The target is a DUF4810 domain-containing protein from Aliiglaciecola litoralis.

Target sequence: MYYWGNYSSTLYHYKKNLTDEKLAEHKKSLLEIITKSNELELNTPPGVYAELGYIYYNAGDFIKAEEYISLEAKTYPESQYFMNQILLKINENK

Starting nanobody, numbered sequentially along the chain: QVQLVETGGGLVQPGGSLRLSCTASGFTSDPPYVTWYRQAPGKQRELVAVIFLFNDSTNYTDSVRGRFTISRDNTKNMVYLQMNSLKPEDTAVYYCNVGSSNSWGQGTQVTVSS

This is the structural model for those sequences.
Amino acid sequence: MYYWGNYSSTLYHYKKNLTDEKLAEHKKSLLEIITKSNELELNTPPGVYAELGYIYYNAGDFIKAEEYISLEAKTYPESQYFMNQILLKINENK
Amino acid sequence: QVQLVETGGGLVQPGGSLRLSCTASGFTSDPPYVTWYRQAPGKQRELVAVIFLFNDSTNYTDSVRGRFTISRDNTKNMVYLQMNSLKPEDTAVYYCNVGSSNSWGQGTQVTVSS
Repeated sequence: MYYWGNYSSTLYHYKKNLTDEKLAEHKKSLLEIITKSNELELNTPPGVYAELGYIYYNAGDFIKAEEYISLEAKTYPESQYFMNQILLKINENK
Repeated sequence: QVQLVETGGGLVQPGGSLRLSCTASGFTSDPPYVTWYRQAPGKQRELVAVIFLFNDSTNYTDSVRGRFTISRDNTKNMVYLQMNSLKPEDTAVYYCNVGSSNSWGQGTQVTVSS
């Protein structure tokens, strides 16, 4: 069971316009999902950490990008192969 | 919870092609990424390919890289796996999922045989 909050709505609006404002709204939605999942004693849904990793990577915050990609791999071990490929890319740009 | 439904499997000759489809069923949610897995009889389920819906980034396991292409149709909310140059070793039931080990669909059978 996962808490998805406003994920679908903010993703839709970002993908439709691709603006900094819509990206900030989507990022806020992802962070709220993490907070609410912790409060509900649920795992953060699969992919939420990975998306935050990509958002921070594109913003040049490689420390936070690595942190979130590692959390995805830890939370969802079946994703580890693909998350490790992303980590290699992040480390190449440090 | 999201249920993903796989279609498009079938019987093909070696060197042939198939296109698998993955769609949401029931409660529709856009999962952050979609992964294709496959499971041959008597073997563990293995990773094949992933697409991240946020930025359309993709990745593949080494055994299918260059032969398989994962893609998304944003207008139809569908994820595809285009499988070219199929080999008998690709014979398996193919599943799409979002990394949850507890929420597997029926899968779609792919058989590569002469």

Every structure and outcome here is computed, and none comes from a measurement.

## Mutant 1: L53K+D56N

Both mutations sit in the binder's CDR2, where Leu53 makes a backbone hydrogen bond to the target's Lys15 and Asp56 forms a salt bridge with it. The mutant is predicted to bind less tightly than the starting design.

No reliable pose emerges. Removing a negative charge and adding a positive one beside a lysine is a plausible cause, though the two effects cannot be separated.

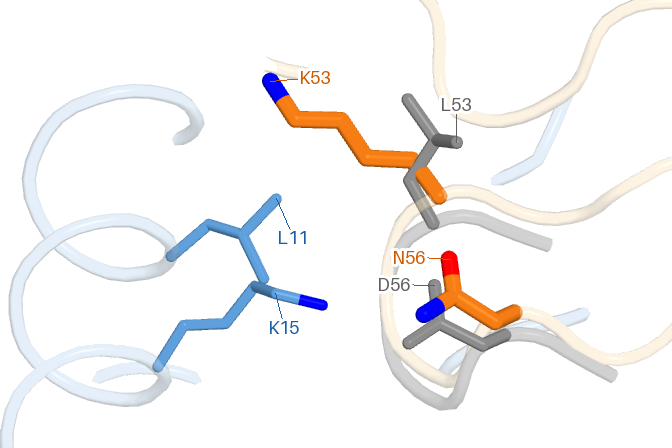
L53K+D56N near the target's Leu11 and Lys15, with old side chains in gray, new ones in orange and target residues in blue. In every panel, a dashed line is a polar contact in that particular model; the text follows the consensus of the predictions, so the two can differ.

## Mutant 2: Y33F+V98M

Tyr33 in CDR1 rests against the target's Gly47 and hydrogen-bonds to its Glu72, while Val98 in CDR3 grazes the target's Pro46. Predicted binding is diminished relative to the starting design.

This mutant cannot be placed with confidence. Phenylalanine lacks the hydroxyl that can bond to glutamate, and methionine may need more room than valine, so either could be responsible.

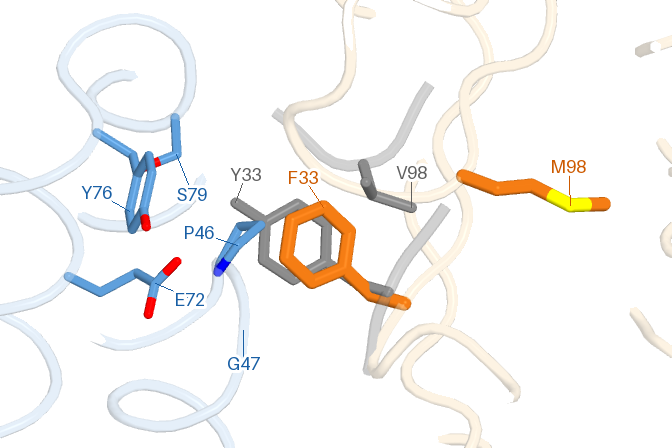
Y33F+V98M with the target's Pro46, Gly47 and Glu72.

## Mutant 3: P31Q+F54L

Pro31 in CDR1 has no lasting contact with the target. Phe54 in CDR2 lies against the target's Tyr14, Leu23, His26, Glu51, Tyr54 and Ile55, and its backbone hydrogen-bonds to Lys15. Modelled binding is far stronger than that of the starting design, making this the best design so far.

Gln31 brushes the target's Trp4 and Tyr7. Leu54 keeps Tyr14, Glu51, Ile55 and the backbone bond but gives up the rest, and the binder's Tyr33 loses its bond to Glu72. The contacts alone do not explain the gain. Leucine may fit this largely hydrophobic site more comfortably, or removing a proline may let CDR1 relax.

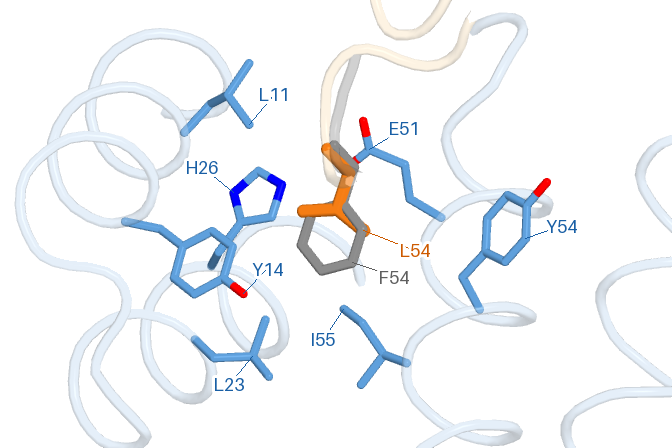
F54L among the target's Tyr14, His26, Glu51, Tyr54 and Ile55.

## Mutant 4: L54T+N59A

The binder's Leu54 nestles against the target's Tyr14, Glu51 and Ile55, and Asn59, also in CDR2, leans on the target's Phe82 and Gln85. Against the best design so far, the mutant loses heavily on predicted affinity.

There is no dependable pose. Both replacements are smaller and threonine is more polar than leucine, so packing may suffer at two sites at once.

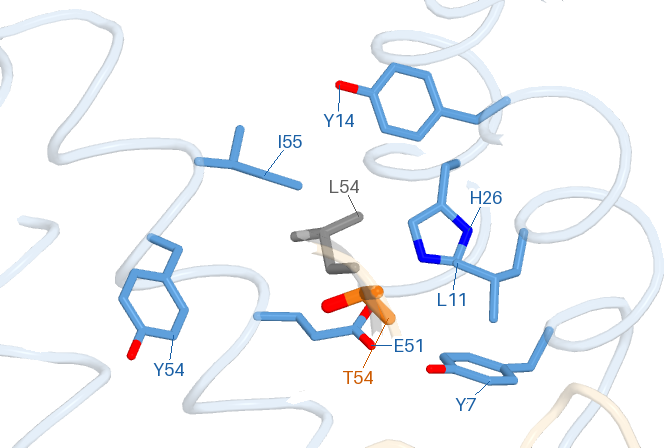
L54T laid onto the earlier design's pose, with the target's Tyr14, Glu51 and Ile55.

## Mutant 5: N55Q+D56Y

In CDR2, Asn55 only skims the target's Lys15 and Tyr54, while Asp56 supplies the salt bridge to Lys15. The complex is predicted to be much weaker than that of the best design so far.

Its arrangement is uncertain. As in the first mutant, the negative charge at 56 is gone, which suggests that the salt bridge matters, although both times another mutation comes along.

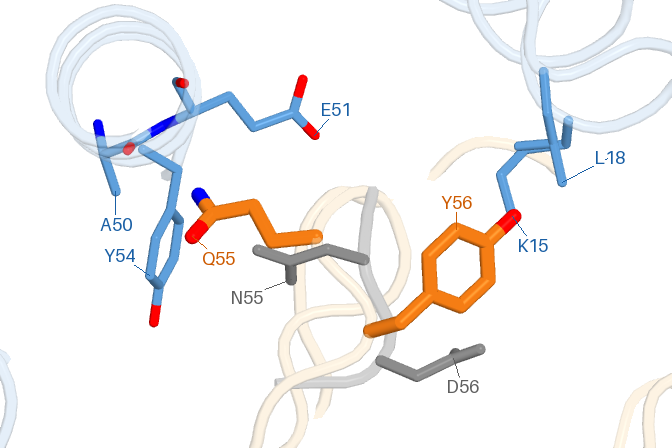
N55Q+D56Y laid onto the earlier design's pose, near the target's Lys15 and Tyr54.

## Mutant 6: L53I

This mutation swaps the binder's Leu53, whose backbone bonds to the target's Lys15, for its isomer. Computed binding is enhanced, and the best design so far now carries P31Q+L53I+F54L.

Ile53 keeps the backbone bond, and the neighboring Phe52 regains a contact with the target's Ala50. Isoleucine branches closer to the backbone and may steady the loop, though the contacts change too little to settle the reason.

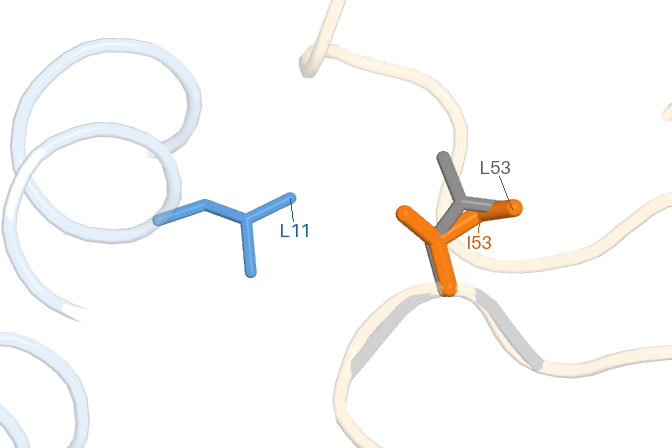
L53I beside the target's Leu11.

## Mutant 7: N55V+N102S

The binder's Asn55 lightly touches the target's Lys15 and Tyr54, and Asn102 in CDR3 makes no persistent contact. Predicted binding is about on par with that of the best design so far, which stays unchanged.

Val55 settles against the target's Tyr54, the binder's Leu54 reaches the target's His26, and Ser102 remains uninvolved. The added packing either counts for little or is offset by the serine.

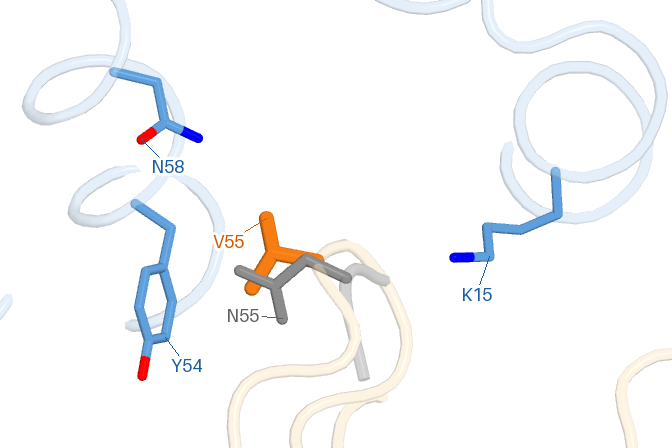
N55V with the target's Lys15, Tyr54 and Asn58.

## Mutant 8: N55V

Now the binder's Asn55, at the fringe of the target's Lys15 and Tyr54, changes alone. The mutant roughly ties with the best design so far on predicted affinity and is not carried forward.

Val55 again meets the target's Tyr54 and Leu54 again reaches His26, while the binder's Phe52 slips off the target's Ala50. So the serine was probably hiding no benefit, and position 55 seems to accept either asparagine or valine.

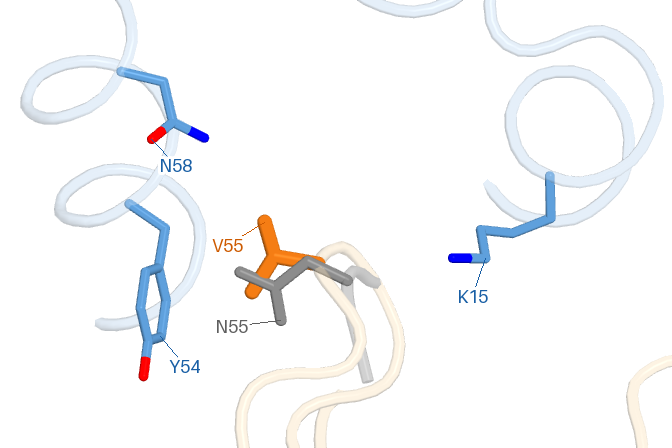
N55V alone, with the target's Lys15, Tyr54 and Asn58.

## Mutant 9: D30Y+N59W

Asp30 in CDR1 grazes the target's Trp4, Tyr7 and Ser8, and the binder's Asn59 rests on the target's Phe82 and Gln85. The mutant is expected to bind far less tightly than the best design so far.

No convincing pose is found. Either large aromatic side chain could crowd a site previously occupied by a compact polar one.

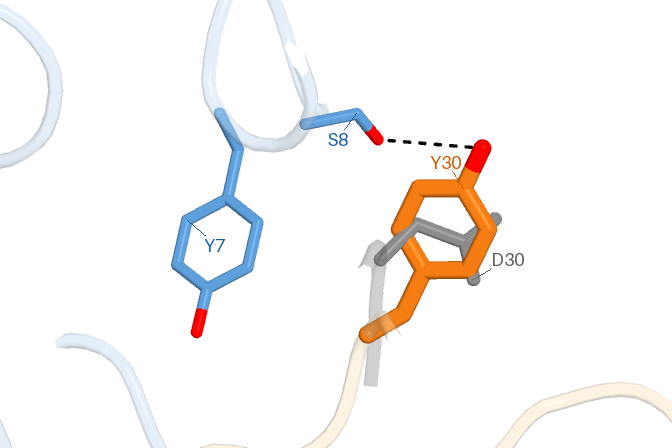
D30Y beside the target's Tyr7 and Ser8.

## Mutant 10: D30L

Here the binder's Asp30, in light contact with the target's Trp4, Tyr7 and Ser8, is the only residue changed. Predicted binding is sharply diminished relative to the best design so far.

Leu30 packs against the target's Leu11, while the binder's Phe52 loses the target's Ala50. A new hydrophobic contact is no guarantee of improvement: accommodating a bulkier, greasy side chain here may shift the binder out of its preferred position.

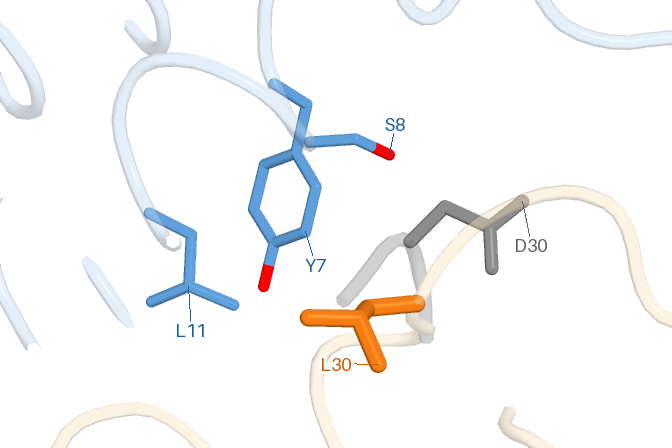
D30L with the target's Tyr7, Ser8 and Leu11.

## Mutant 11: Y33H+G99N

The binder's Tyr33 covers the target's Pro46 and Gly47, and Gly99 in CDR3 just reaches the target's Pro46 and Glu78. Modelled binding is much weaker than that of the best design so far.

His33 makes only glancing contact with Pro46 and Gly47. Asn99 presses against the target's Trp4 and Pro46, and the binder's Ser100 loses its packing with the target's Tyr76. The smaller ring may cover this loop less well, or a side chain at 99 may displace CDR3.

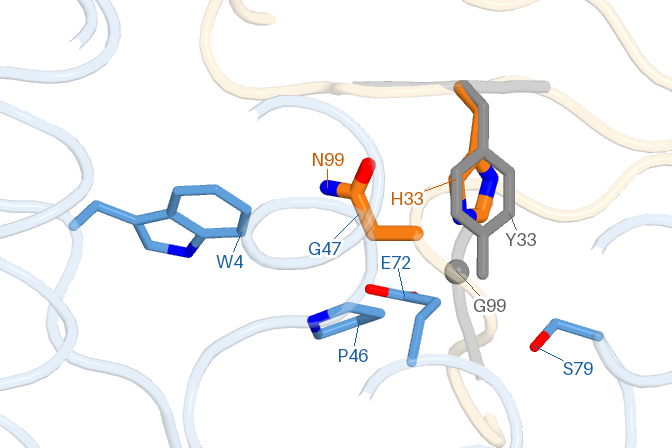
Y33H+G99N near the target's Trp4, Pro46 and Gly47.

## Mutant 12: S57W+N59S

Ser57 in CDR2 both touches and hydrogen-bonds to the target's Tyr54, and the binder's Asn59 sits against the target's Phe82 and Gln85. Against the best design so far, the mutant loses on predicted affinity.

Trp57 spreads over the target's Tyr54, Tyr57 and Ile86 without the serine's hydrogen bond. Ser59 keeps Phe82 and forms a hydrogen bond with Gln85. The binder's Leu54 gains the target's His26 and Tyr54, but Phe52 lets go of that tyrosine. The new contacts may not repay the disrupted ones around Tyr54, though neither mutation is tested alone.

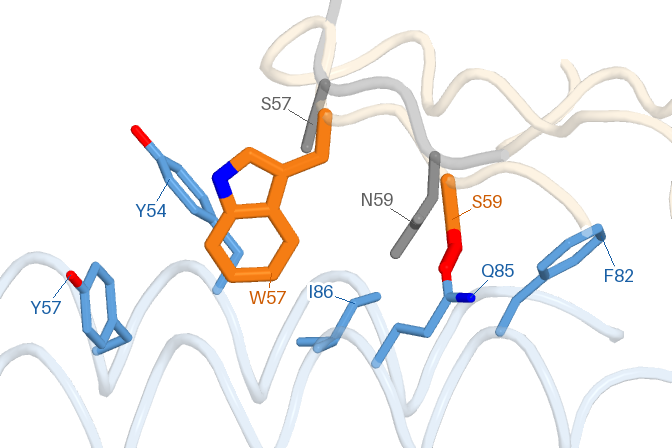
S57W+N59S with the target's Tyr54, Tyr57, Phe82, Gln85 and Ile86.

## Mutant 13: D30G+L54A

The binder's Asp30 skims the target's Trp4, Tyr7 and Ser8, while Leu54 fills the space by the target's Tyr14, Glu51 and Ile55. The complex is predicted to hold together far less tightly than that of the best design so far.

The pose is unresolved. Alanine would leave much of the leucine's site empty, and glycine could loosen CDR1, but this mutant alone cannot distinguish the two.

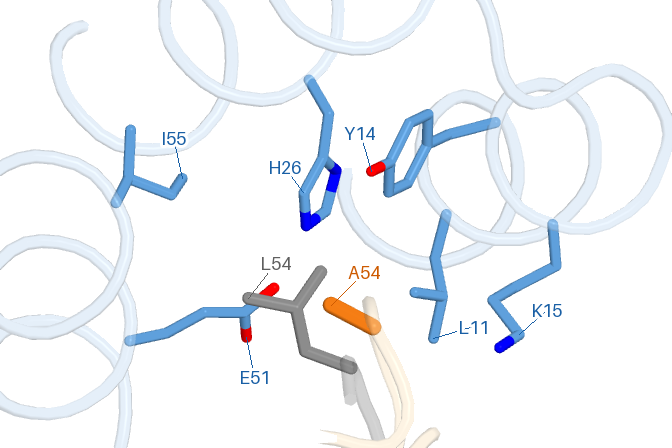
L54A among the target's Tyr14, Glu51 and Ile55.

## Mutant 14: D30G+P32Y

In CDR1, Asp30 has only its light contacts, while Pro32 is tucked against the target's Trp4, Tyr7, Gly47 and Glu51. Computed binding is greatly diminished compared with the best design so far.

Again no trustworthy pose appears. Tyrosine may be too large for the proline's niche, and both mutations give the loop's backbone more freedom.

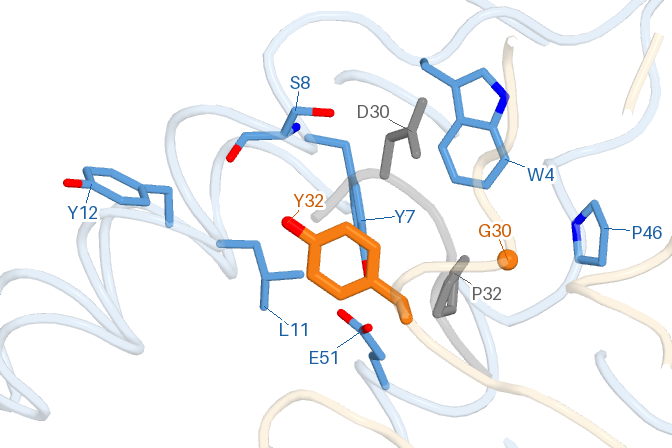
D30G+P32Y laid onto the earlier design's pose, near the target's Trp4, Tyr7, Ser8 and Glu51.

## Mutant 15: Y33F+F52K

The binder's Tyr33 lies on the target's Pro46 and Gly47, and Phe52 in CDR2 lies on the target's Ala50, Tyr54 and Met83. Predicted binding is far weaker than that of the best design so far.

The mutant has no well-defined placement. Putting a charged lysine on a hydrophobic patch looks costly, but Y33F also appeared in an earlier weakened mutant and may contribute.

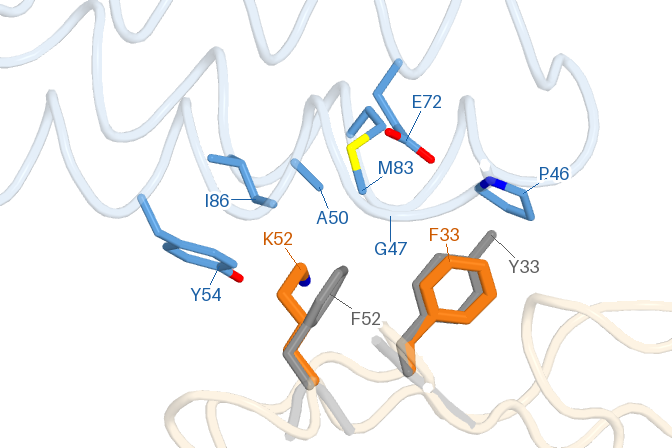
Y33F+F52K laid onto the earlier design's pose, near the target's Pro46, Gly47, Ala50, Tyr54 and Met83.

## Mutant 16: D30G

The binder's Asp30, which brushes the target's Trp4, Tyr7 and Ser8, now becomes glycine with no other change. The mutant about ties with the best design so far on predicted affinity and does not replace it.

Gly30 makes a backbone hydrogen bond to the target's Ser8. The aspartate side chain thus seems dispensable, which points to L54A and P32Y as the likely causes of the losses in mutants 13 and 14.

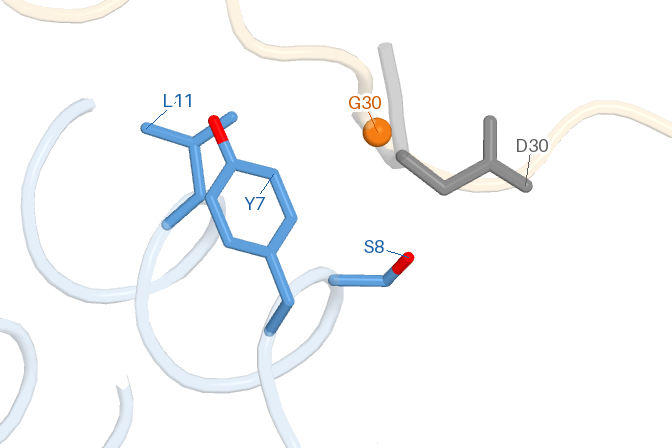
D30G with the target's Tyr7, Ser8 and Leu11.

## The overall best design

The best design is mutant 6, carrying P31Q+L53I+F54L. It is predicted to bind far better than the starting nanobody, with moderate confidence in the modelled interface.

Final sequence: QVQLVETGGGLVQPGGSLRLSCTASGFTSDQPYVTWYRQAPGKQRELVAVIFILNDSTNYTDSVRGRFTISRDNTKNMVYLQMNSLKPEDTAVYYCNVGSSNSWGQGTQVTVSS

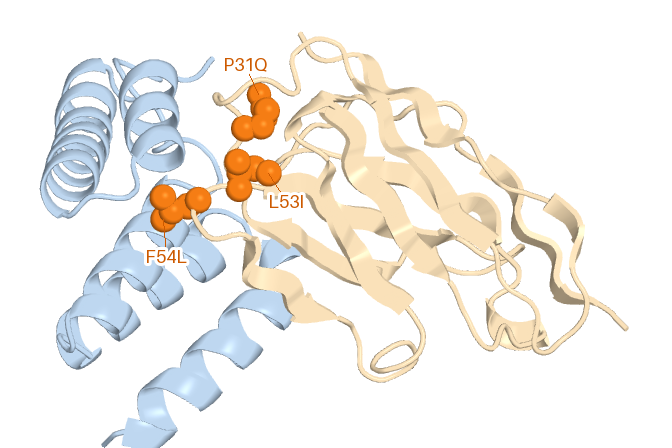
The whole final complex, with the target in pale blue, the binder in pale orange and the side chains that differ from the start as orange spheres.

## What this target wants from a binder

The predictions favor a CDR2 that combines hydrophobic packing with a few polar anchors. The binder's Phe52 offers an aromatic ring to the target's Ala50, Tyr54 and Met83, and Leu54 offers a medium-sized hydrophobic side chain to Tyr14, Glu51 and Ile55. The target's Lys15 is held by the backbone at 53 and 54 and by a negative charge at 56, with isoleucine preferred over leucine at 53. Small, polar Ser57 bonds to the target's Tyr54, and Asn59 joins the framework's Leu47 and Val50 on the target's Phe82.

In CDR1, the predictions favor aspartate or glycine at 30, compact Pro32 against the target's Trp4 and Tyr7, and Tyr33 over its Pro46 and Gly47. Gln31 is worth keeping with Leu54, since their benefit is only seen together. The binder's Thr61 and Asp62 extend the interface to the target's Tyr81, and Ser100 reaches its Tyr2 and Tyr76. Positions 55 and 102 tolerate valine and serine, respectively, without predicted gain.

The clearest things to avoid are a bulky hydrophobic residue at 30, a large ring at 32 and a small side chain at 54. On the evidence of paired mutations only, the predictions also discourage putting lysine at 52 or 53, removing the charge at 56, and replacing Tyr33, Ser57 or Asn59. Extra positive charge near the target's Lys15 looks especially unpromising, since the binder's Arg72 already sits close to it.